# Substitutions in an antibody Fv against a DUF5666 domain-containing protein

Arginine sets the character of this site: four of them line the strand-rich face that the antibody covers, among small residues such as alanine, threonine and valine. The target is a DUF5666 domain-containing protein from Acetobacteraceae. Every structure and every binding effect described here is computed; none has been measured.

Target sequence: MNRRDNLALLPILAGLAATPAMAQRRGPHGGLLAGSAGHEVELVAETTNVRIYLIDHGRVAAPRAGDTARLAIQEGQANRTVNLAASGDAFVAALDTPIVAGARVVVSGRMPDGHTVQGRFVMP

Starting antibody, heavy and light variable domains: VH: EVQLQESGPGLVQPSQSLSITCTVSGFPLASYVIHWVRQSPGKGLEWLGVIIVMDFTNYNAAFISRLSISKDNSKSQVFFKMNSLQTNDTAIYFCVREDNSDFDLEYWGQGTLVTVSA VL: DVLMTQTPLSLPVSLGDQASISCRSSQTVSLNPGNSFLEWYLQKPGQSPKLLIYKASNRASGVPDRFSGSGSGTDFTLKISRVEAADLGVYYCFQSQHNPYTFGGGTKLEIK

The predicted pose of the binder on its target:
Amino acid sequence: MNRRDNLALLPILAGLAATPAMAQRRGPHGGLLAGSAGHEVELVAETTNVRIYLIDHGRVAAPRAGDTARLAIQEGQANRTVNLAASGDAFVAALDTPIVAGARVVVSGRMPDGHTVQGRFVMP
Amino acid sequence: EVQLQESGPGLVQPSQSLSITCTVSGFPLASYVIHWVRQSPGKGLEWLGVIIVMDFTNYNAAFISRLSISKDNSKSQVFFKMNSLQTNDTAIYFCVREDNSDFDLEYWGQGTLVTVSA
Amino acid sequence: DVLMTQTPLSLPVSLGDQASISCRSSQTVSLNPGNSFLEWYLQKPGQSPKLLIYKASNRASGVPDRFSGSGSGTDFTLKISRVEAADLGVYYCFQSQHNPYTFGGGTKLEIK
């Protein structure tokens, strides 16, 4: 009668249904966070501009003056690349058009210590 | 030593497809971005497209309907395919490695001549 | 597409001369005055292009200091302070700010 005591099947089913929580990590500025251990990037995309923060062992690292970063954006058949320039504690650029939801984005940049850093994102 | 080498068919008839293989050495292909550029007497140097880290591609819009770039990181090979060739597609085709830091076109293959002729 | 216009198309020089090559783009290729996505390449006869200058003014590794790049926005210049035989060939400017990336038509540096 008491099949509720065997609800292990329900937690398993609920756990499998919860796998969509593969949502990308968030950084200290509320953007998307990606990268390898110790060298990460945070992407903050707004309607008319975009910023990239370098994260070095969990801390924001200001880019070197004169360094650039790049977004490669794939929106179905519409592909584009956006160059960003160091400004303060981030790389920044204007966007001619907003990055649409579902776009696949690759960020490439250089840490202030010279290491390259890359991150892959799917825009929410 | 960084090297890129293109291997293509040489001669192609109009309306046929072009396939070129770029074989790379001296670096791990999975960690680098590879561009394709061609050079013709009529149009000079033209950027065709790129395959980026994690296999995303970005193409020159003029070629997007007939161009496909792919790679096999384990073989250190990048594959270029262009459909529906015409005589004005006659050119030297280059594969080019991008610098990871400043994104310039730092290392060029020697190029392969493709002639499109009936 | 961003049109890259180089002048002159041909630049005859004597060895030891100074040389100056202009590149003008139909749109700005700079994010701001200090960040231009403009490169210079040299193609010697029978060879692939070789990077000389990136971000308008930075010399690539191994490029002699007699090469200098300058400019911003839409107007860029490559200068060679003392031409050597090894410098002969075709110079191309290239922009990577706007898709599609585009090359200039080339400037042939040749002996008078």
């Amino acid at each position: 009668m008491n099949r509720r005591d065997n609800l292990a099947l329900l937690p398993i089913l609920a756990g499998l249904a919860a796998t969509p929580a593969m949502a990308q990590r968030r950084g200290p500025h509320g953007g998307l966070l990606a990268g390898s251990a110790g060298h990460e990037v945070e992407l903050v995309a707004e309607t008319t501009n975009v910023r990239i923060y370098l994260i070095d062992h969990g801390r924001v690292a200001a880019p070197r003056a004169g360094d650039t970063a790049r977004l490669a954006i794939q929106e179905g058949q519409a592909n584009r690349t956006v160059n960003l320039a160091a400004s303060g504690d981030a790389f920044v650029a204007a966007l001619d058009t907003p990055i649409v939801a579902g776009a696949r984005v690759v960020v490439s940049g250089r840490m202030p210590d010279g290491h390259t850093v890359q991150g892959r994102f799917v825009m929410p | 030593e960084v090297q890129l080498q293109e291997s293509g068919p040489g001669l192609v008839q109009p309306s046929q497809s072009l396939s070129i293989t770029c074989t790379v050495s001296g670096f791990p292909l999975a960690s680098y971005v590879i561009h394709w550029v061609r050079q013709s007497p009529g149009k000079g140097l033209e950027w065709l497209g790129v395959i980026i880290v994690m296999d995303f591609t970005n193409y020159n819009a003029a070629f997007i309907s007939r161009l496909s770039i792919s790679k096999d990181n384990s073989k250190s090979q990048v594959f270029f395919k262009m459909n529906s060739l015409q005589t004005n597609d006659t050119a030297i085709y280059f594969c080019v490695r991008e610098d990871n830091s400043d994104f310039d076109l730092e290392y060029w293959g020697q190029g392969t001549l493709v002639t499109v002729s009936a | 597409d961003v049109l890259m216009t180089q002048t002159p198309l041909s630049l005859p020089v004597s060895l030891g001369d100074q040389a100056s090559i202009s590149c003008r783009s139909s749109q700005t290729v700079s994010l701001n005055p200090g960040n231009s996505f403009l490169e210079w390449y040299l193609q010697k006869p029978g060879q692939s292009p070789k990077l000389l200058i990136y971000k308008a003014s930075n010399r690539a590794s191994g490029v002699p200091d007699r090469f200098s790049g300058s400019g911003s926005g839409t107007d860029f210049t490559l200068k060679i302070s003392r031409v050597e035989a090894a410098d002969l060939g075709v110079y191309y400017c290239f922009q990577s700010q706007h898709n599609p990336y585009t090359f200039g038509g080339g400037t042939k540096l040749e002996i008078k």

Numbering is sequential along each chain. The target arginines are R70, R104, R110 and R120. In the starting model, heavy-chain E98 and D102 form salt bridges with R70 and R110. Heavy-chain F56 and F103 supply aromatic contacts, and the light chain lies over T68, N83, L84 and A85.

## Heavy-chain F56D and F103N, light-chain S96N

Heavy-chain F56, in CDR-H2, packs against target R104 and V106. F103, in CDR-H3, covers A69, R70 and S108, and light-chain S96, in CDR-L3, gives a backbone hydrogen bond to N83. The variant is less likely to bind, by the model, so the starting design remains the current lead. Its pose is too uncertain to read new contacts from. Replacing two large hydrophobic side chains with small polar ones probably costs packing, but the three effects cannot be separated.

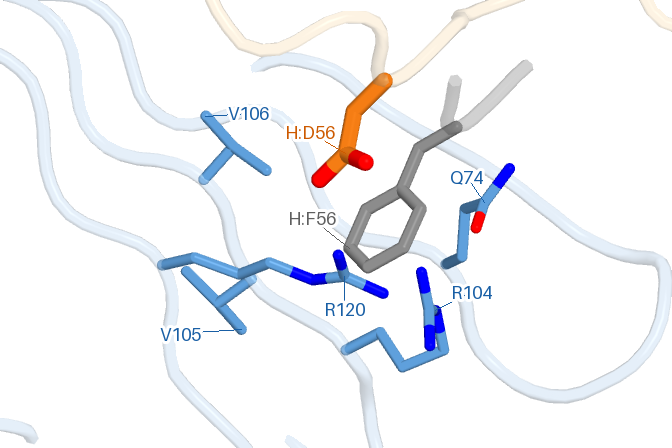
Heavy-chain F56D with target residues Q74, R104, V105, V106 and R120; the old side chain is gray, the new one orange and the target blue. These views use one predicted model apiece and draw its polar contacts as dashes; the text goes by what most predictions agree on, which may be fewer bonds.

## Heavy-chain M54E

M54 sits in CDR-H2 and packs on target R120. Replacing it with glutamate is predicted to strengthen binding by a large margin, and E54 is carried forward. The new side chain makes no lasting contact of its own in this model, while heavy-chain S101 gains a hydrogen bond to R110. A negative charge facing an arginine-rich surface is a plausible reason, though the contacts alone do not establish it.

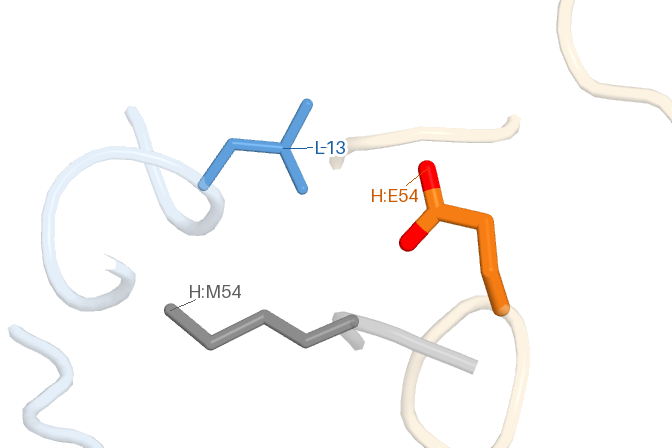
Heavy-chain M54E near target L13, with the old binder laid onto the new pose.

## Heavy-chain N100R, light-chain S96L and Y101M

Heavy-chain N100, in CDR-H3, only grazes target T116. In CDR-L3, S96 holds N83 through its backbone and Y101 lightly touches T81. Together the substitutions leave predicted binding about level, and the current lead is kept. R100 now packs on T116 and hydrogen-bonds to it, L96 retains the backbone bond, and M101 loses its touch on T81. Heavy-chain I52 gains packing on V106, but T57 gives up its backbone hydrogen bond to N79. Gains and losses may simply offset.

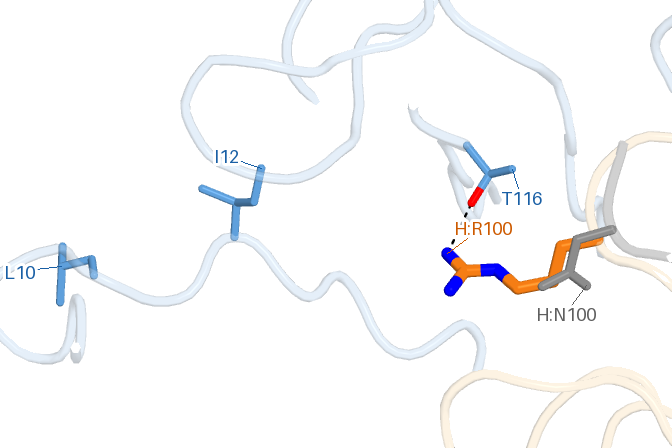
Heavy-chain N100R with target residues L10, I12 and T116.

## Heavy-chain A30K and N58L, light-chain Q97M

Heavy-chain A30, in CDR-H1, has no steady target contact. N58, in CDR-H2, packs on target N79, and light-chain Q97, in CDR-L3, hydrogen-bonds to N83. This variant is predicted to weaken binding and is set aside. K30 still reaches nothing and L58 still packs on N79, but M97 merely brushes N83. Methionine cannot replace the polar amide of glutamine, so the lost hydrogen bond is a likely contributor, not a proven cause.

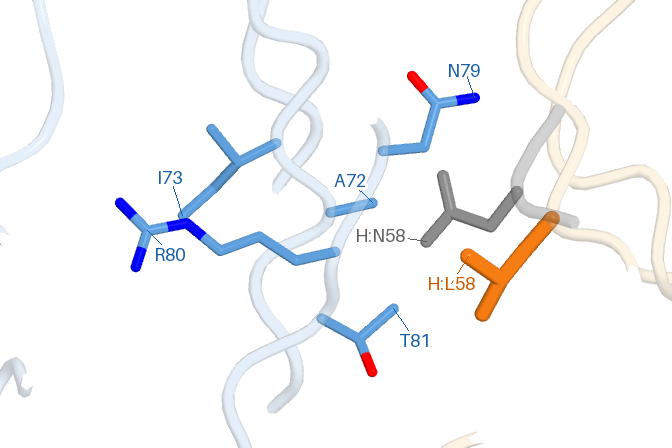
Heavy-chain N58L with target residues A72, I73, N79, R80 and T81.

## Light-chain N99T

N99, in CDR-L3, has no steady contact in the current lead. As threonine it grazes target R80 and T81, and the model sees essentially no change in binding; the lead stays as it is. Elsewhere, heavy-chain V53 packs on R120, N100 packs on T116, and D55 makes a backbone hydrogen bond to R104. Why these extra contacts bring no predicted benefit is not clear from the model.

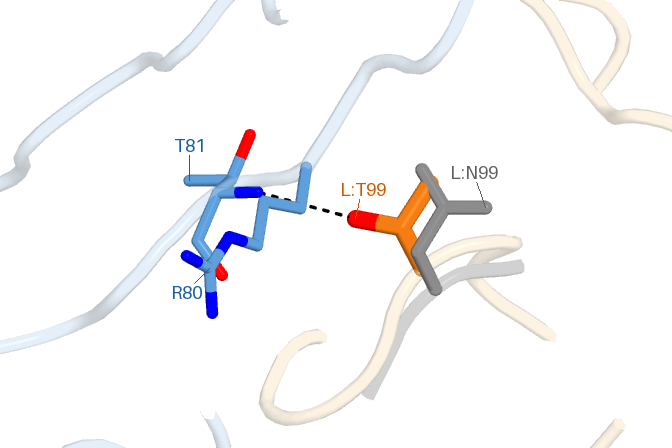
Light-chain N99T with target residues R80 and T81.

## Heavy-chain I52L and F56L, light-chain F37M

In CDR-H2, I52 lightly touches target A72, while F56 spans A72, I73, Q74, R104 and V106. Light-chain F37, in CDR-L1, packs on T68 and N83. The combination is more likely to bind, by the model, and all three substitutions enter the current lead. L52 packs on A72, L56 on A72, Q74 and V106, and M37 on N83. The pose shifts: E54 now packs on V106, and the light-chain N35 side chain hydrogen-bonds to the backbone of G66, although N35 leaves A85. All three positions stay hydrophobic without needing an aromatic ring, which may suit this surface; no single substitution can claim the gain.

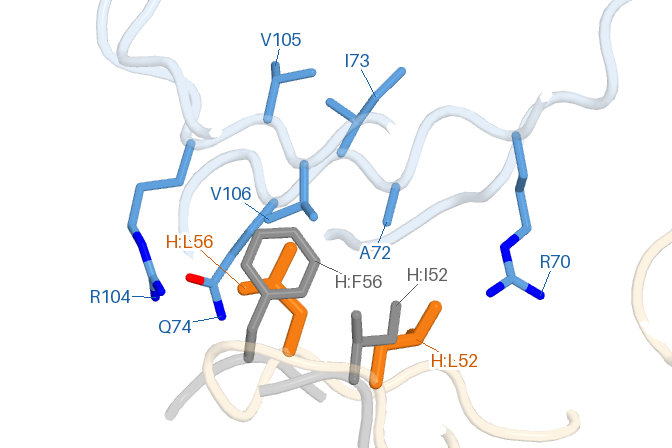
Heavy-chain F56L and I52L with target residues R70, A72, I73, Q74, R104, V105 and V106.

## Heavy-chain T57Q, light-chain L31V and Y101Q

Heavy-chain T57 offers its backbone to target N79. Light-chain L31, in CDR-L1, packs on N83 and A85, and Y101 hydrogen-bonds to T81. The trio is predicted to destabilize the complex, so the lead is unchanged. Q57 preserves the backbone bond and V31 packs on N83, L84 and A85, but Q101 has no steady contact. Losing the T81 contact may contribute, although Y101M lost a lighter touch there without a net penalty.

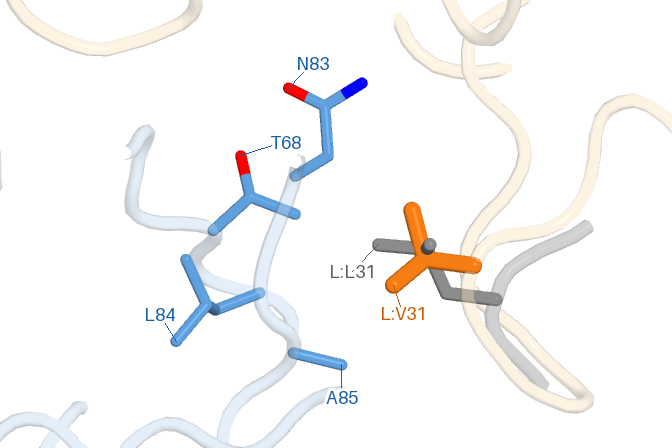
Light-chain L31V with target residues T68, N83, L84 and A85.

## Heavy-chain N58S and E98L, light-chain N35Q

Heavy-chain N58 grazes target N79, R80 and T81, and E98, in CDR-H3, forms a salt bridge with R70. Light-chain N35 uses its side chain to hydrogen-bond to T68 and to the backbone of G66. Predicted binding falls steeply, and none of the three is kept. S58 only grazes N79, L98 barely meets R70, and Q35 packs on G66 and A85 without the former hydrogen bonds. Leucine has no charge to pair with R70, probably a substantial part of the loss.

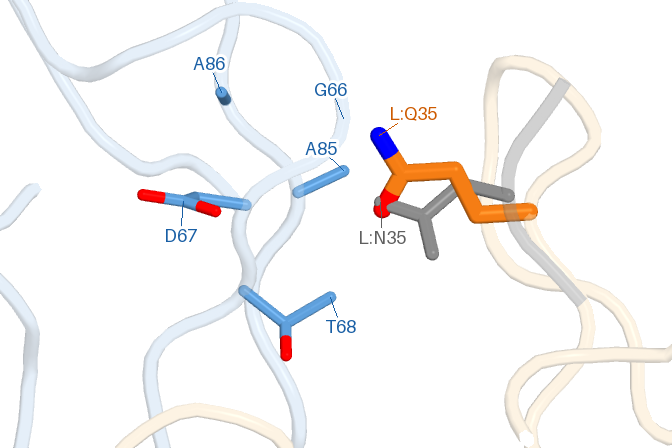
Light-chain N35Q with target residues G66, D67, T68, A85 and A86.

## Heavy-chain L52I, light-chain L31I and Y101F

L52 packs on target A72, L31 on N83 and A85, and Y101 hydrogen-bonds to T81. The first substitution restores the starting residue. As a set they are predicted to strengthen binding, and they join the current lead. I52 reaches both A72 and V106, I31 covers N83, L84 and A85, and F101 packs on T81. With a shifted pose, heavy-chain D55 forms a salt bridge with R104 while E54 loses one with R120. Broader hydrophobic contact may help, but the credit is shared.

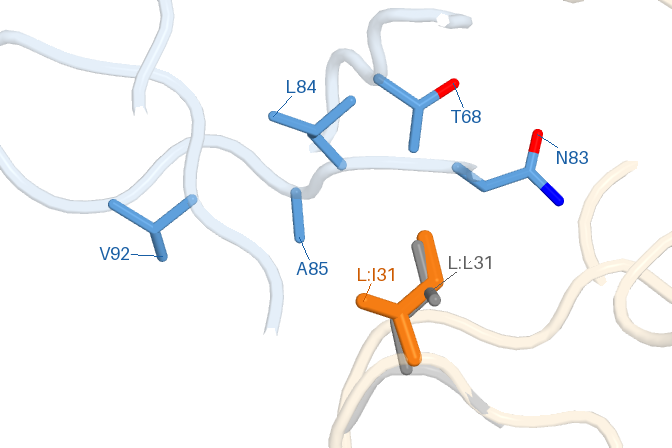
Light-chain L31I with target residues T68, N83, L84, A85 and V92, the old binder laid onto the new pose.

## Light-chain Y54W

Y54 belongs to the light-chain framework and has no steady contact with the target. Tryptophan leaves predicted binding about where it was, and Y54 is retained. W54 makes no steady contact either, which fits a position outside the working interface.

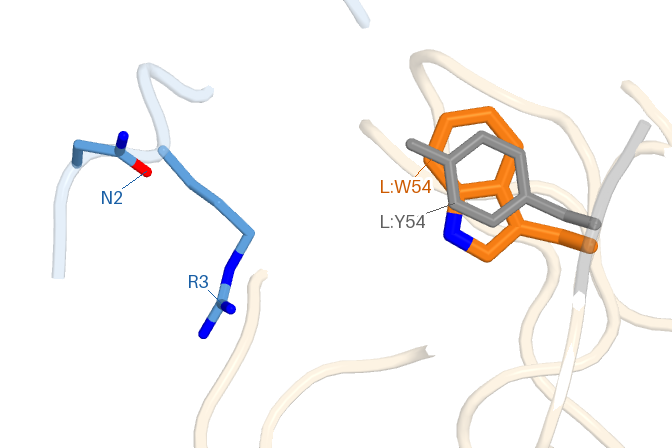
Light-chain Y54W with target residues N2 and R3.

## Heavy-chain A30V, D99E and S101V

A30 and D99, in CDR-H1 and CDR-H3, lack steady contacts, whereas S101 packs on target R110. The variant is less likely to bind, by the model, and the lead stands. V30 and E99 remain without contacts, and V101 moves to S108 and G109. The pose shifts, restoring an E54 salt bridge with R120 but losing I52 packing on V106 and N58 packing on N79. Valine lacks serine's polar hydroxyl, which may make it a poorer neighbor for R110.

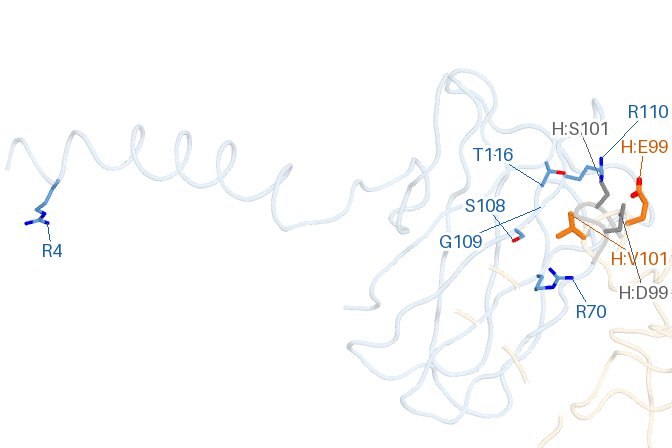
Heavy-chain S101V and D99E with target residues R4, R70, S108, G109, R110 and T116.

## Heavy-chain I52K and D104G, light-chain K55M

I52 packs on target A72 and V106, and D104, in CDR-H3, has no steady contact. Light-chain K55, in CDR-L2, packs on T68 and hydrogen-bonds to it. The model predicts a large loss of binding, and the substitutions are dropped. K52 packs on A72 and hydrogen-bonds to T81, G104 touches nothing, and M55 keeps only packing. Heavy-chain D55 also loses its salt bridge with R104. Adding positive charge to CDR-H2 opposite an arginine-rich face is a likely handicap.

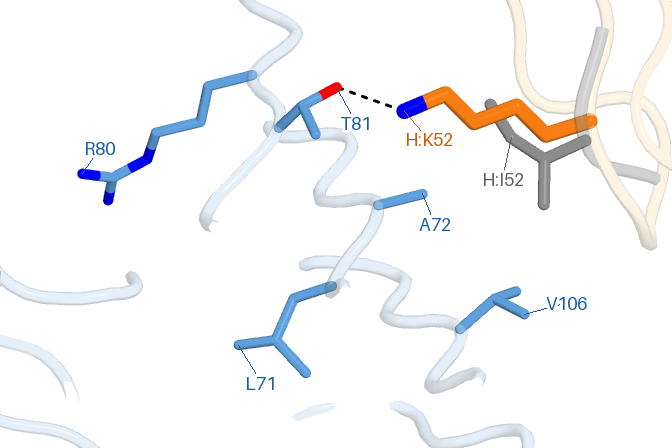
Heavy-chain I52K with target residues L71, A72, R80, T81 and V106.

## Heavy-chain A30Y and F103R, light-chain N35Y

A30 is still without contact, F103 packs on target A69, R70 and S108, and light-chain N35 packs on A85. This combination is predicted to weaken binding, leaving the lead in place. Y30 finds no partner. R103 hydrogen-bonds to T68 and its backbone, yet places its positive charge close to R70. Y35 packs on G66 and A85 and hydrogen-bonds to the backbone of G66. Repulsion between R103 and R70 may outweigh the added bonds.

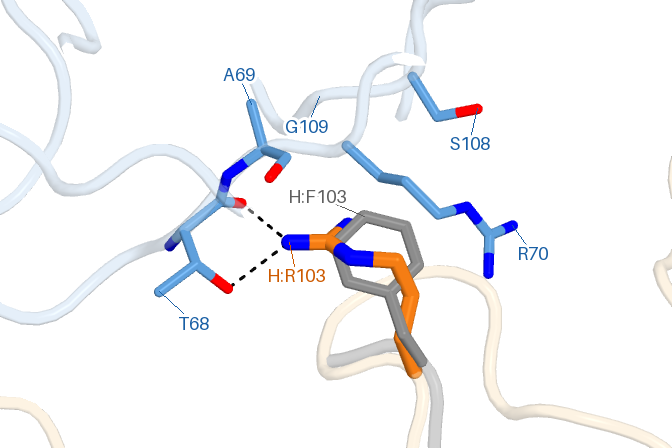
Heavy-chain F103R with target residues T68, A69, R70, S108 and G109.

## Heavy-chain R97Y, E98W and E106W

All three positions lie in CDR-H3, but only E98 has a steady contact, its salt bridge with target R70. The variant is predicted to destabilize the complex strongly, and the current lead persists. None of the new aromatic residues contacts the target steadily, and the pose shifts. As with E98L, losing the negative charge opposite R70 is a reasonable explanation, though R97Y and E106W may also matter.

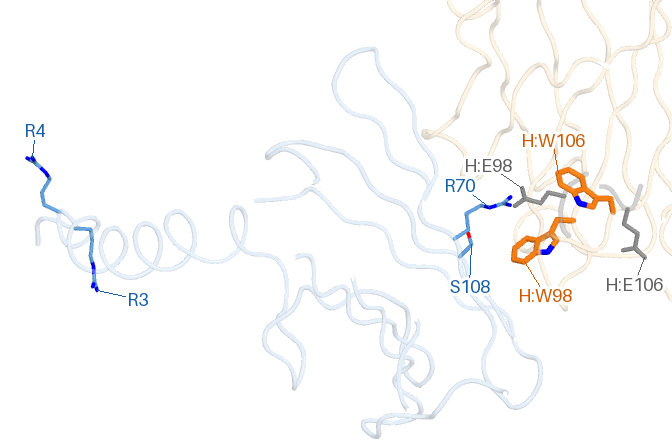
Heavy-chain E98W and E106W with target residues R3, R4, R70 and S108.

## Heavy-chain D55K and N100Y, light-chain S96F

D55, in CDR-H2, forms a salt bridge with target R104 and a backbone hydrogen bond to Q74. N100 packs on T116; light-chain S96 hydrogen-bonds to R70 and, through its backbone, to N83. Binding is predicted to weaken greatly, so nothing is carried forward. K55 retains only a backbone bond, now to R104. Y100 packs on S108 and T116 and hydrogen-bonds to Q118, while F96 packs on R70 and keeps N83. Reversing the charge opposite R104 probably hurts, despite the richer contacts of Y100.

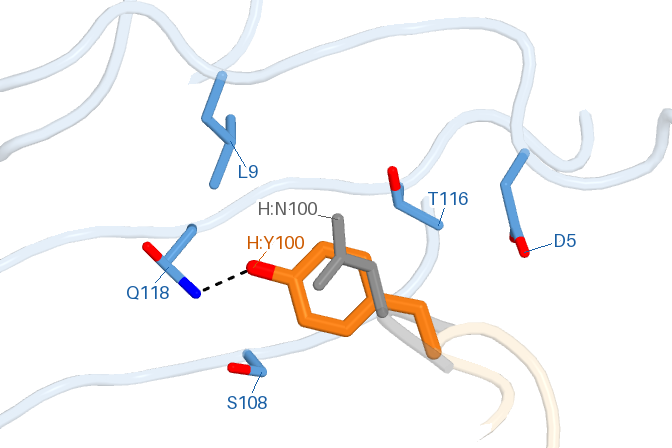
Heavy-chain N100Y with target residues D5, L9, S108, T116 and Q118.

## Heavy-chain A30E and F103T, light-chain F101Y

A30 has no contact, F103 covers target A69, R70 and S108, and F101 packs on T81. The variant is less likely to bind, by the model, and is not adopted. E30 stays idle, T103 barely reaches R70, and Y101 hydrogen-bonds to T81. The pose shifts, and S101 no longer packs on R110. Threonine is much smaller than phenylalanine, so lost coverage is a plausible reason.

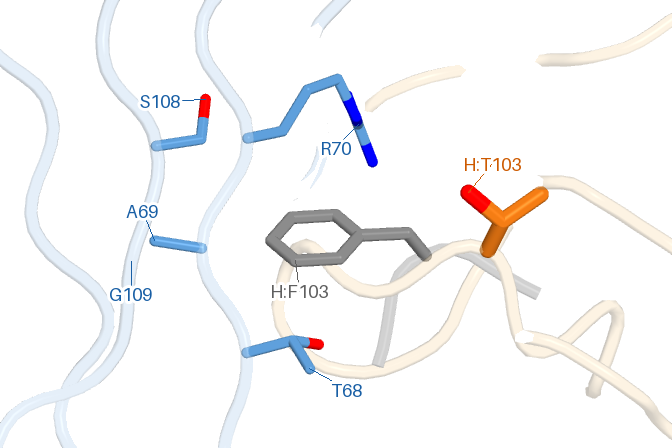
Heavy-chain F103T with target residues T68, A69, R70, S108 and G109.

## Heavy-chain E98T and S101F, light-chain Q97W

E98 pairs with target R70, S101 packs on R110, and Q97 hydrogen-bonds to N83. Predicted binding drops sharply, and the lead is unchanged. The modelled pose is too uncertain to assign new contacts. Loss of the charge at E98 is again a likely contributor, but the other two changes cannot be excluded.

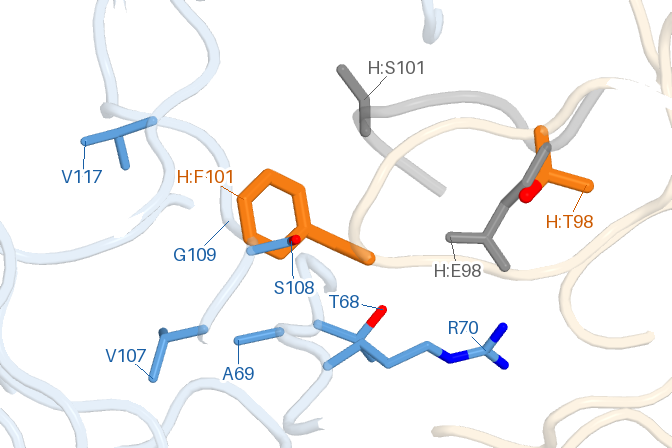
Heavy-chain S101F and E98T with target residues T68, A69, R70, V107, S108, G109 and V117, the variant laid onto the earlier design's pose.

## The final design

The best design combines heavy-chain M54E and F56L with light-chain L31I, F37M and Y101F; heavy-chain I52 is back to its starting identity. It is predicted to bind far more strongly than the start.

Final antibody, heavy and light variable domains: VH: EVQLQESGPGLVQPSQSLSITCTVSGFPLASYVIHWVRQSPGKGLEWLGVIIVEDLTNYNAAFISRLSISKDNSKSQVFFKMNSLQTNDTAIYFCVREDNSDFDLEYWGQGTLVTVSA VL: DVLMTQTPLSLPVSLGDQASISCRSSQTVSINPGNSMLEWYLQKPGQSPKLLIYKASNRASGVPDRFSGSGSGTDFTLKISRVEAADLGVYYCFQSQHNPFTFGGGTKLEIK

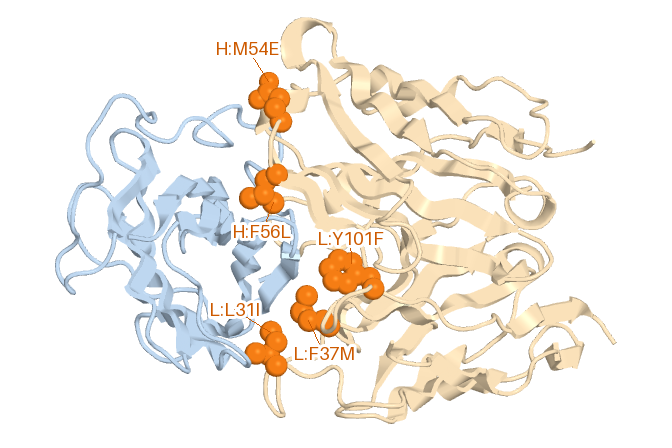
The whole final complex, with the target pale blue, the binder pale orange and the side chains that differ from the start as orange spheres.

## What this target wants from a binder

The predictions favor negative charge facing the target's arginines. Heavy-chain E98 should stay acidic opposite R70: leucine, tryptophan and threonine all appear in strongly weakened variants, though always with other changes. D55 and D102 pair with R104 and R110 in the final model, and lysine at D55 belongs to another poor combination. Glutamate at heavy-chain 54 has the clearest support, because M54E is tested alone, even though its contact with R120 comes and goes.

Between these charges, the models favor fitted hydrophobic side chains: isoleucine at heavy-chain 52, leucine at 56, and phenylalanine at 103 over A69, R70 and S108. On the light chain, isoleucine at 31, methionine at 37 and phenylalanine at 101 suit N83, L84, A85 and T81. Small S101 beside R110, and polar Q97 beside N83, also look worth keeping.

What to avoid is added positive charge near the arginines, and small polar replacements for F103. Most of these lessons rest on grouped substitutions, so they are best treated as hypotheses to test one residue at a time.